Client: How does a nanobody grip a site where a small hydrophobic patch is ringed by acidic side chains?

Consultant: It has to cover the patch without stranding carboxylates away from water or a polar partner. The target here is acyl carrier protein from Ruminococcus. All structures and effects we discuss are computed, by comparing predicted complexes, and none is measured.

Client: The target sequence is: MKVDIERVIEIIREELCVDDDVEINGDTKLRQELEMDSLDTISLISALEDEYDINEELNYTDLITVNDIVDVIKQYV

The starting nanobody, numbered sequentially rather than by an antibody scheme, is: EVQLQESGGGLVQAGGSLRLSCAASGSISSKRIEGWYRQAPGKQREVVAVILSRGSTYYVDSVKGRFTISRDNAKNTVYLQMNSLKPEDTAVYYCNVFERGRSKLFEWGKGTLVTVSS

Predicted starting complex, target first:
């Protein structure tokens, strides 16, 4: 299964409640630009596990950008 | 709605063990995330351990290998087994159940104090 960055961005926007006028792309910084906190991180991981049918722990350390999320998910699909 | 009942805190010597319980009443959503958090005096509340709807678990690094989160779906209860306790584990421990995407909607309980003496 290919990891579609546009789908990942949709999930991020939904889980973090990001306003439609805020641009999100692969280089967007999750904490600095989207104000992701620890509860947001857990919520996002849960959504990604469901979307990609992941049944094991994601390695979520060092997630800085949206591209980092895509790279992590690729390890499990 | 979900109601939470925390128990199991107390005073223990370093190296000892405690088991915290969080009994939930009410309906549990397939999107619920269950977890334990702690707050030491003068510090921010931090995530200790969470168990996700699919059963995956996540721990803060300082407790990995020492703490285990588990869930008993028949009893609607989440546990935190704390082994090899250290004085720096001293904090008020809170359980929380939140729905994914609505992580800030749930009330926190009053917590249960864990004190680890040296």
């Amino acid at each position: 299964m290919k990891v579609d960055i546009e789908r990942v961005i949709e999930i991020i926007r939904e889980e973090l409640c990001v306003d439609d006028d805020v641009e999100i792309n692969g280089d967007t910084k999750l904490r600095q630009e989207l104000e992701m906190d620890s509860l947001d991180t857990i919520s996002l991981i849960s959504a990604l596990e469901d979307e990609y049918d992941i049944n094991e722990e994601l390695n979520y350390t060092d997630l800085i950008t949206v591209n980092d999320i895509v790279d992590v998910i690729k390890q499990y699909v | 709605e979900v109601q939470l009942q925390e128990s199991g805190g107390g005073l223990v010597q370093a190296g000892g063990s405690l088991r915290l319980s969080c009994a939930a009443s009410g309906s549990i959503s397939s999107k619920r995330i269950e977890g334990w958090y702690r707050q030491a005096p003068g510090k921010q509340r931090e995530v200790v351990a969470v168990i996700l709807s699919r059963g995956s678990t996540y721990y803060v690094d300082s407790v990995k290998g020492r703490f285990t989160i588990s869930r008993d779906n028949a009893k609607n209860t989440v546990y935190l087994q704390m082994n090899s306790l250290k004085p720096e584990d001293t904090a008020v421990y809170y359980c929380n159940v939140f729905e994914r995407g609505r992580s800030k909607l749930f009330e926190w309980g009053k917590g249960t104090l864990v004190t680890v003496s040296s």

What does editing the binder's serine 56 to histidine do?

Consultant: Predicted binding is essentially unchanged. This CDR2 serine hydrogen-bonds to target Glu49 and touches Glu57. Histidine keeps both and reaches Asn55 and Glu56, to no evident benefit, so the starting design remains the incumbent.

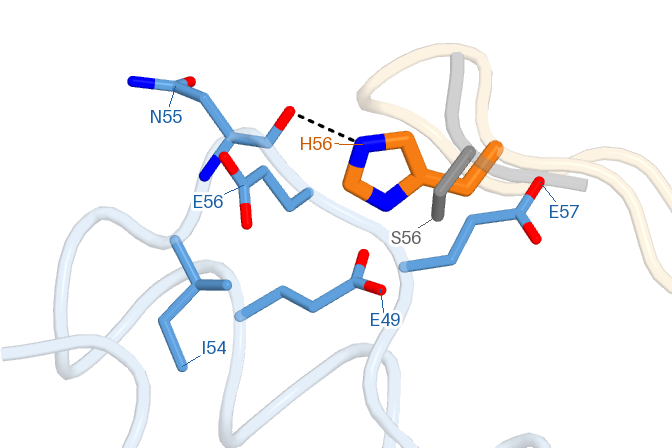
Serine 56 to histidine near target Glu49, Asn55 and Glu57, with the old side chain gray, the new one orange and target residues blue. Dashes in these pictures mark polar contacts in a single prediction; the discussion ignores those that don't recur across predictions.

Client: And serine 103 to phenylalanine, in CDR3?

Consultant: It performs about the same in silico and is not kept. Serine only grazes target Leu39 and Asp40, and the ring finds no lasting partner.

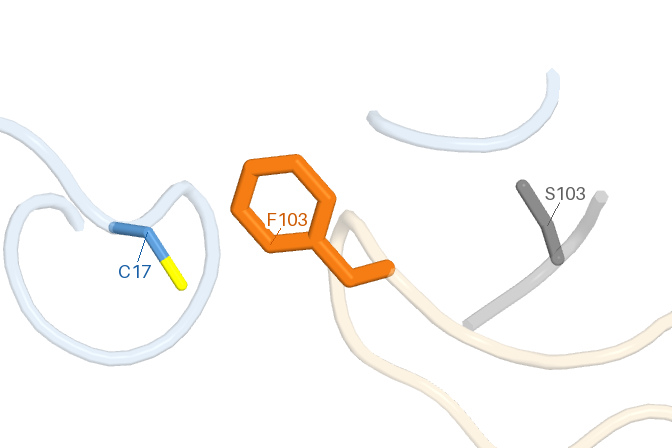
Serine 103 to phenylalanine near target Cys17, with the old binder laid onto the new pose.

Client: What about arginine 100 to asparagine?

Consultant: The modelled interaction gets weaker. This CDR3 arginine lies along target Ser43, Ser46 and Ala47, hydrogen-bonds to Ser46, and forms salt bridges with Glu15 and Asp50. The asparagine candidate cannot be placed reliably, perhaps because it lacks both reach and charge.

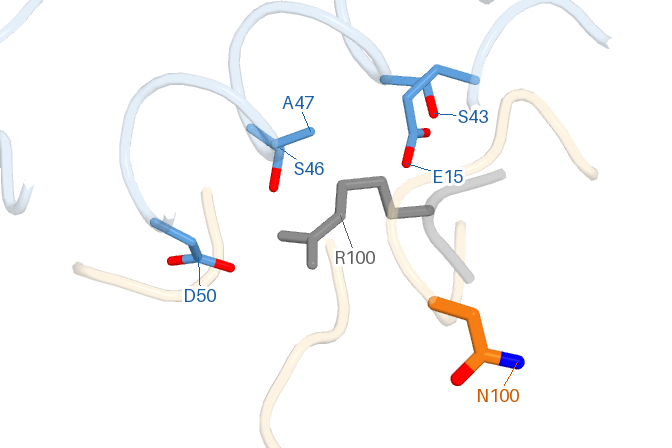
Arginine 100 to asparagine, laid onto the earlier pose, beside target Glu15, Ser46 and Asp50.

Client: Glutamine is longer. How does arginine 100 to glutamine fare?

Consultant: It also underperforms in silico, again with an uncertain pose. A neutral amide apparently cannot replace arginine between those carboxylates.

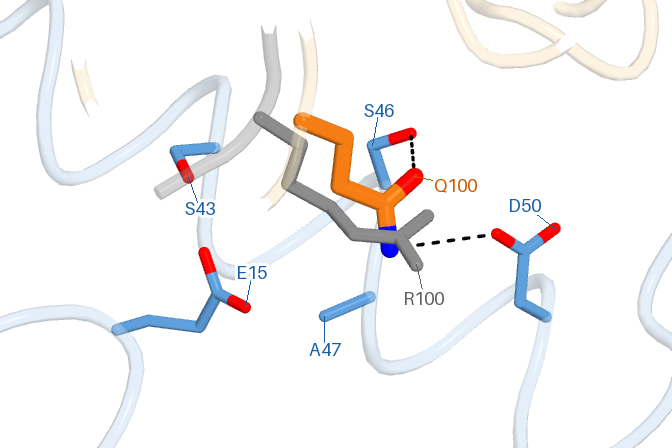
Arginine 100 to glutamine beside target Glu15, Ser46 and Asp50.

Client: Suppose arginine 54 to lysine, tyrosine 58 to lysine, glycine 101 to lysine and lysine 104 to asparagine come together.

Consultant: That is predicted to diminish binding sharply. In the incumbent, Arg54 pairs with target Asp50 and Asp53, Tyr58 rests on target Ile45 and Tyr60, Gly101's backbone bonds to target Glu15, and Lys104 brushes target Asp40. No dependable pose emerges and no single edit can be blamed, but added positive charge alone seems insufficient.

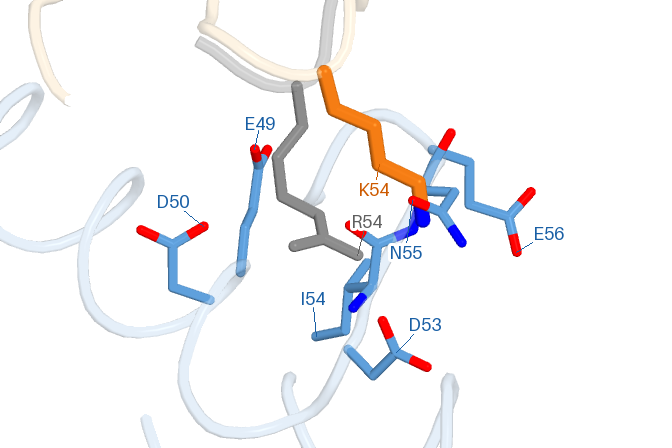
Arginine 54 to lysine, laid onto the earlier pose, near target Glu49, Asp50 and Asp53.

Client: How about lysine 31 to aspartate, isoleucine 33 to leucine, serine 56 to threonine and leucine 105 to glutamate?

Consultant: The modelled interaction gets stronger, and this becomes the incumbent. Thr56 keeps the hydrogen bond to target Glu49 and adds packing on Asn55 and Glu56, while the binder's Leu52 and Tyr58 gain contact with target Ile42. Leu33 touches target Ile42 and Ser46 more lightly than isoleucine does, and positions 31 and 105 have no steady contact before or after. Histidine makes similar contacts at 56 without helping, so the credit stays with the group.

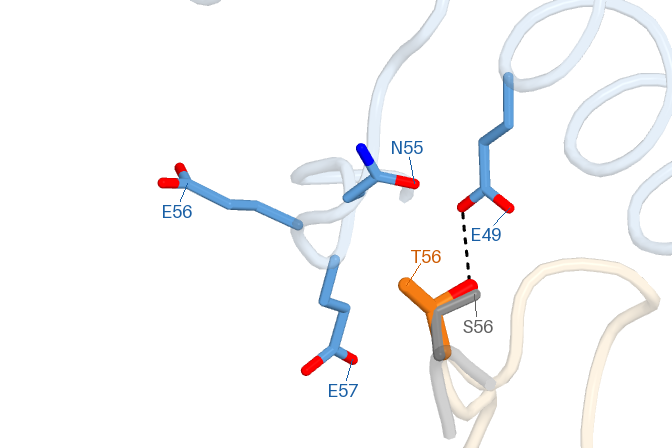
Serine 56 to threonine beside target Glu49, Asn55, Glu56 and Glu57.

Client: From there, what of leucine 52 to isoleucine, serine 53 to histidine, arginine 54 to glutamate and threonine 57 to isoleucine?

Consultant: The candidate underperforms in silico, with no trustworthy placement. The incumbent's Leu52 covers target Ile42 and Ile45, its Ser53 bonds to target Ser46, and its Thr57 is marginal. Glutamate at 54 would face the target aspartates that arginine pairs with, so repulsion is plausible, though not isolated.

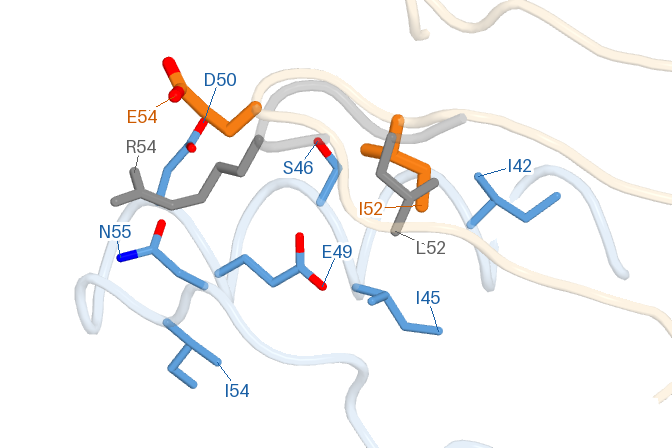
Arginine 54 to glutamate and leucine 52 to isoleucine, laid onto the earlier pose, near target Ile42, Ile45 and Asp50.

Client: And arginine 54 to threonine, threonine 56 to arginine, tyrosine 58 to leucine and tyrosine 59 to arginine?

Consultant: Predicted binding falls steeply and the pose is unresolved. The edits remove Arg54's salt bridges, Thr56's hydroxyl at target Glu49 and Tyr58's ring on target Ile42 and Tyr60. The binder's Tyr59 bonds to that same target tyrosine through its backbone. Arginines elsewhere in the loop do not appear to compensate.

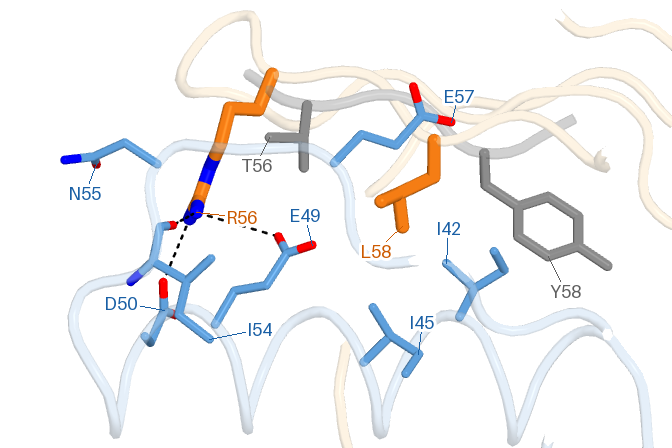
Threonine 56 to arginine and tyrosine 58 to leucine near target Ile42, Glu49 and Glu57.

Client: What happens with arginine 100 to glycine?

Consultant: The modelled interaction weakens. Glycine merely skims target Glu15 and Ser43, losing the salt bridges and the bonds to Ser46. The binder's Ser53 picks up target Asp50, but its Phe98 loses target Ile42. Together with the amides, this suggests that arginine's length and charge matter here.

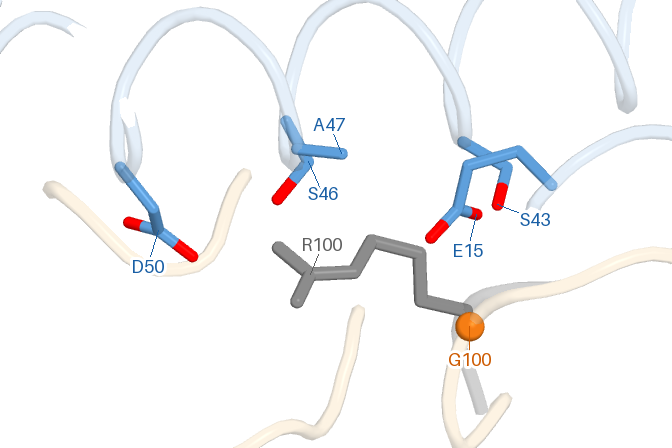
Arginine 100 to glycine beside target Glu15, Ser43, Ser46 and Asp50.

Client: Does phenylalanine 98 to tyrosine make a difference?

Consultant: It is predicted to diminish binding. This CDR3 phenylalanine sits against target Leu39 and Ile42, whereas the tyrosine candidate has no clear pose. A hydroxyl may be poorly accommodated on that hydrophobic surface.

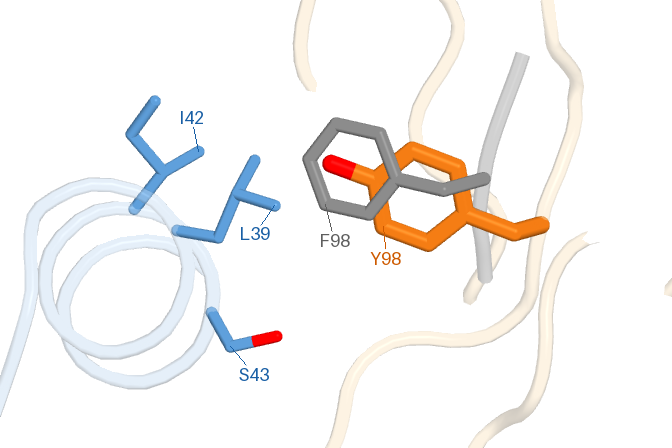
Phenylalanine 98 to tyrosine near target Leu39, Ile42 and Ser43.

Client: Take leucine 33 to phenylalanine, valine 50 to tyrosine, serine 53 to histidine and tyrosine 58 to methionine.

Consultant: That set underperforms the incumbent in silico. The binder's Leu33, Val50 and Tyr58 gather around target Ile42, with its Ser53 bonded to target Ser46. Larger rings might crowd this spot, but without a reliable pose that is conjecture.

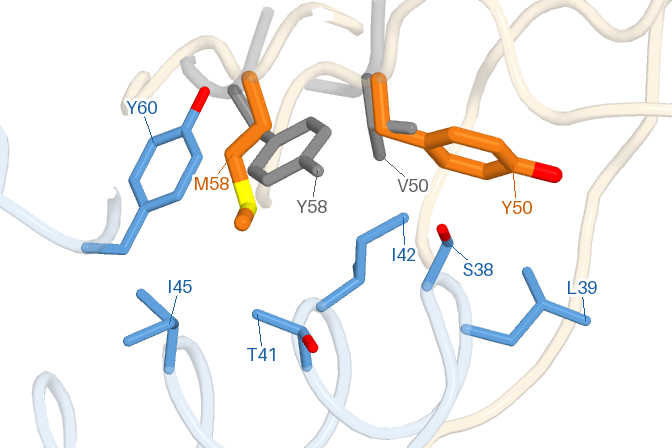
Tyrosine 58 to methionine and valine 50 to tyrosine near target Leu39, Ile42 and Tyr60.

Client: And leucine 52 to threonine alone?

Consultant: It is predicted to boost binding greatly and becomes the incumbent. Leucine packs against target Ile42 and Ile45. Threonine still touches Ile42, meets Ser46 and adds a hydrogen bond to Glu49. The binder's Thr56 now reaches both isoleucines, although its framework Tyr37 and Val47 lose contacts. A small side chain with both methyl and hydroxyl probably suits this border between hydrophobic and acidic surface.

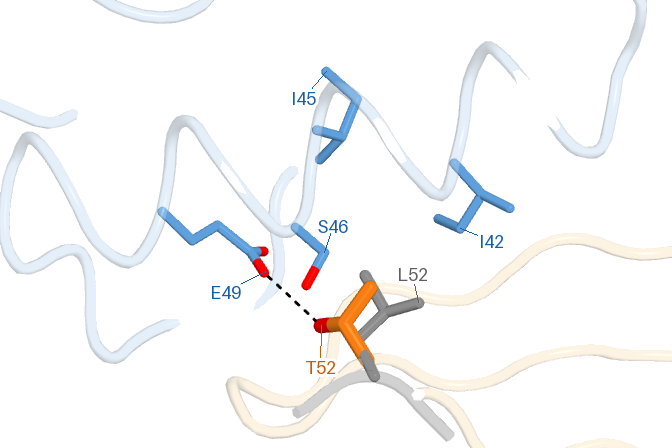
Leucine 52 to threonine among target Ile42, Ile45, Ser46 and Glu49.

Client: What about arginine 102 to leucine?

Consultant: The modelled interaction gets much weaker, with no convincing pose. This CDR3 arginine lies on target Leu16, bonds to the backbone of Glu15, Leu34 and Glu35, and forms a salt bridge with Asp40. Leucine's side chain offers neither charge nor hydrogen bonds, which likely explains the drop.

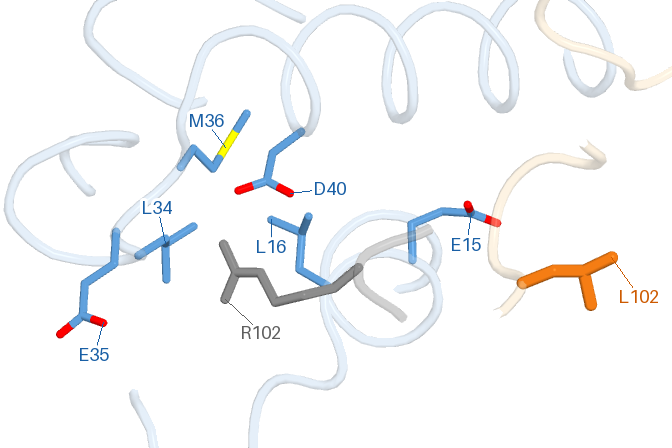
Arginine 102 to leucine, laid onto the earlier pose, near target Leu16, Leu34, Glu35 and Asp40.

Client: Consider arginine 54 to leucine, tyrosine 58 to threonine, phenylalanine 98 to tyrosine and arginine 102 to asparagine.

Consultant: The candidate underperforms badly in silico, and its placement is doubtful. It gives up salt bridges to target Asp50, Asp53 and Asp40, plus Tyr58's packing on target Ser38 and Ile42. The binder's Phe98 by now only brushes target Leu39. The lost arginines are reasonable suspects, but the effects cannot be separated.

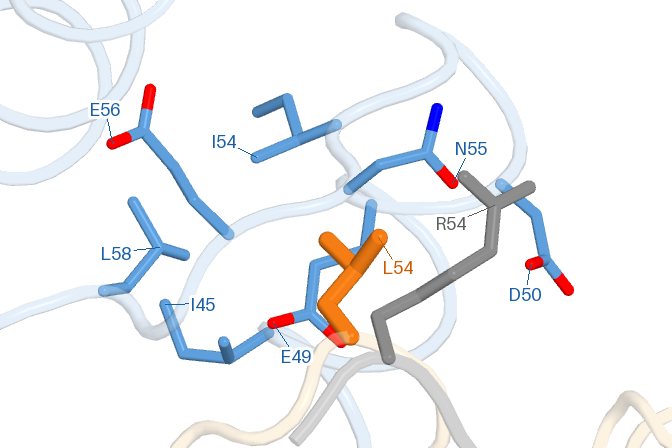
Arginine 54 to leucine, laid onto the earlier pose, near target Glu49, Asp50 and Asn55.

Client: How does lysine 104 to arginine compare?

Consultant: It outperforms the incumbent in silico and takes its place. Lysine lies on target Leu39 and pairs with Asp40. Arginine does both and also pairs with Asp37, presumably because its broad guanidinium can span neighbouring carboxylates. The binder's Arg102 loses its backbone bond to target Glu15 but gains packing on Asp40.

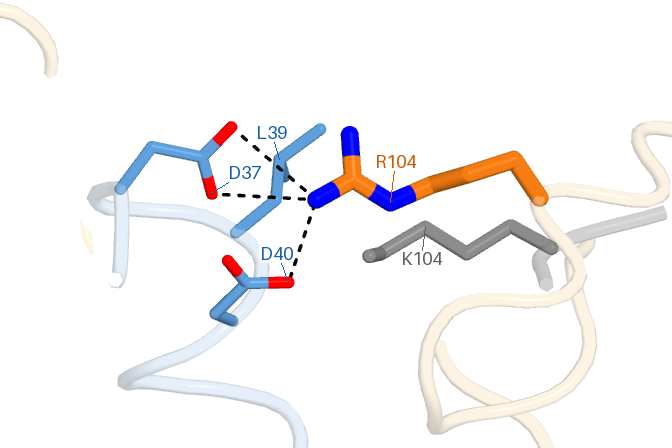
Lysine 104 to arginine beside target Asp37, Leu39 and Asp40.

Client: And glycine 55 to asparagine?

Consultant: Predicted binding holds level, so the edit is not kept. Either residue at this CDR2 position scarcely reaches target Glu57.

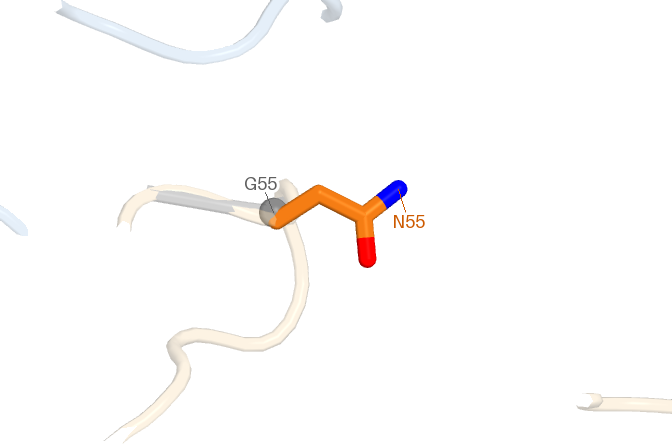
Glycine 55 to asparagine, with no target residue close enough to be drawn.

Client: Which design comes out best overall?

Consultant: The one carrying Asp31, Leu33, Thr52, Thr56, Arg104 and Glu105. It far outperforms the start in silico and has a confidently predicted interface. Its sequence is: EVQLQESGGGLVQAGGSLRLSCAASGSISSDRLEGWYRQAPGKQREVVAVITSRGTTYYVDSVKGRFTISRDNAKNTVYLQMNSLKPEDTAVYYCNVFERGRSREFEWGKGTLVTVSS

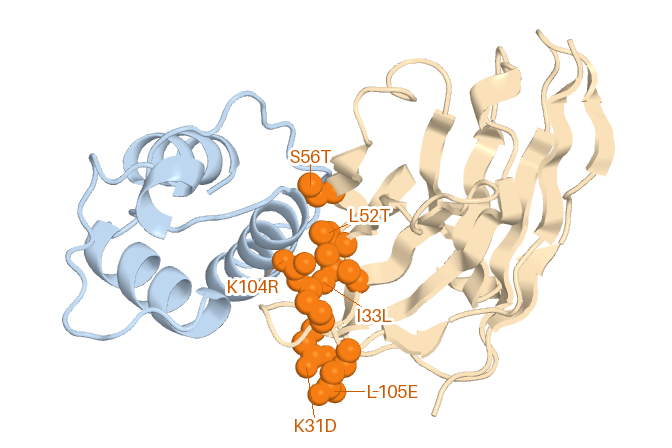
The whole final complex, target pale blue and binder pale orange, with side chains that differ from the start as orange spheres.

Client: So what does this target want from a binder?

Consultant: The predictions favor arginines around the acidic rim: binder position 100 at target Ser46 and Asp50, 102 at Asp40 and nearby backbone, and 104 at Asp37 and Asp40. Arg54, facing target Asp50 and Asp53, looks valuable too, though it is only ever edited alongside others.

In the middle, they favor the binder's Leu33, Val50 and Tyr58 covering target Ile42, with threonines at 52 and 56 that touch this patch while bonding to target Glu49. They argue against neutral replacements at 100 or 102, tyrosine at 98, and wholesale changes to CDR2. Extra bulk at binder positions 55, 56 or 103 brings no predicted gain by itself.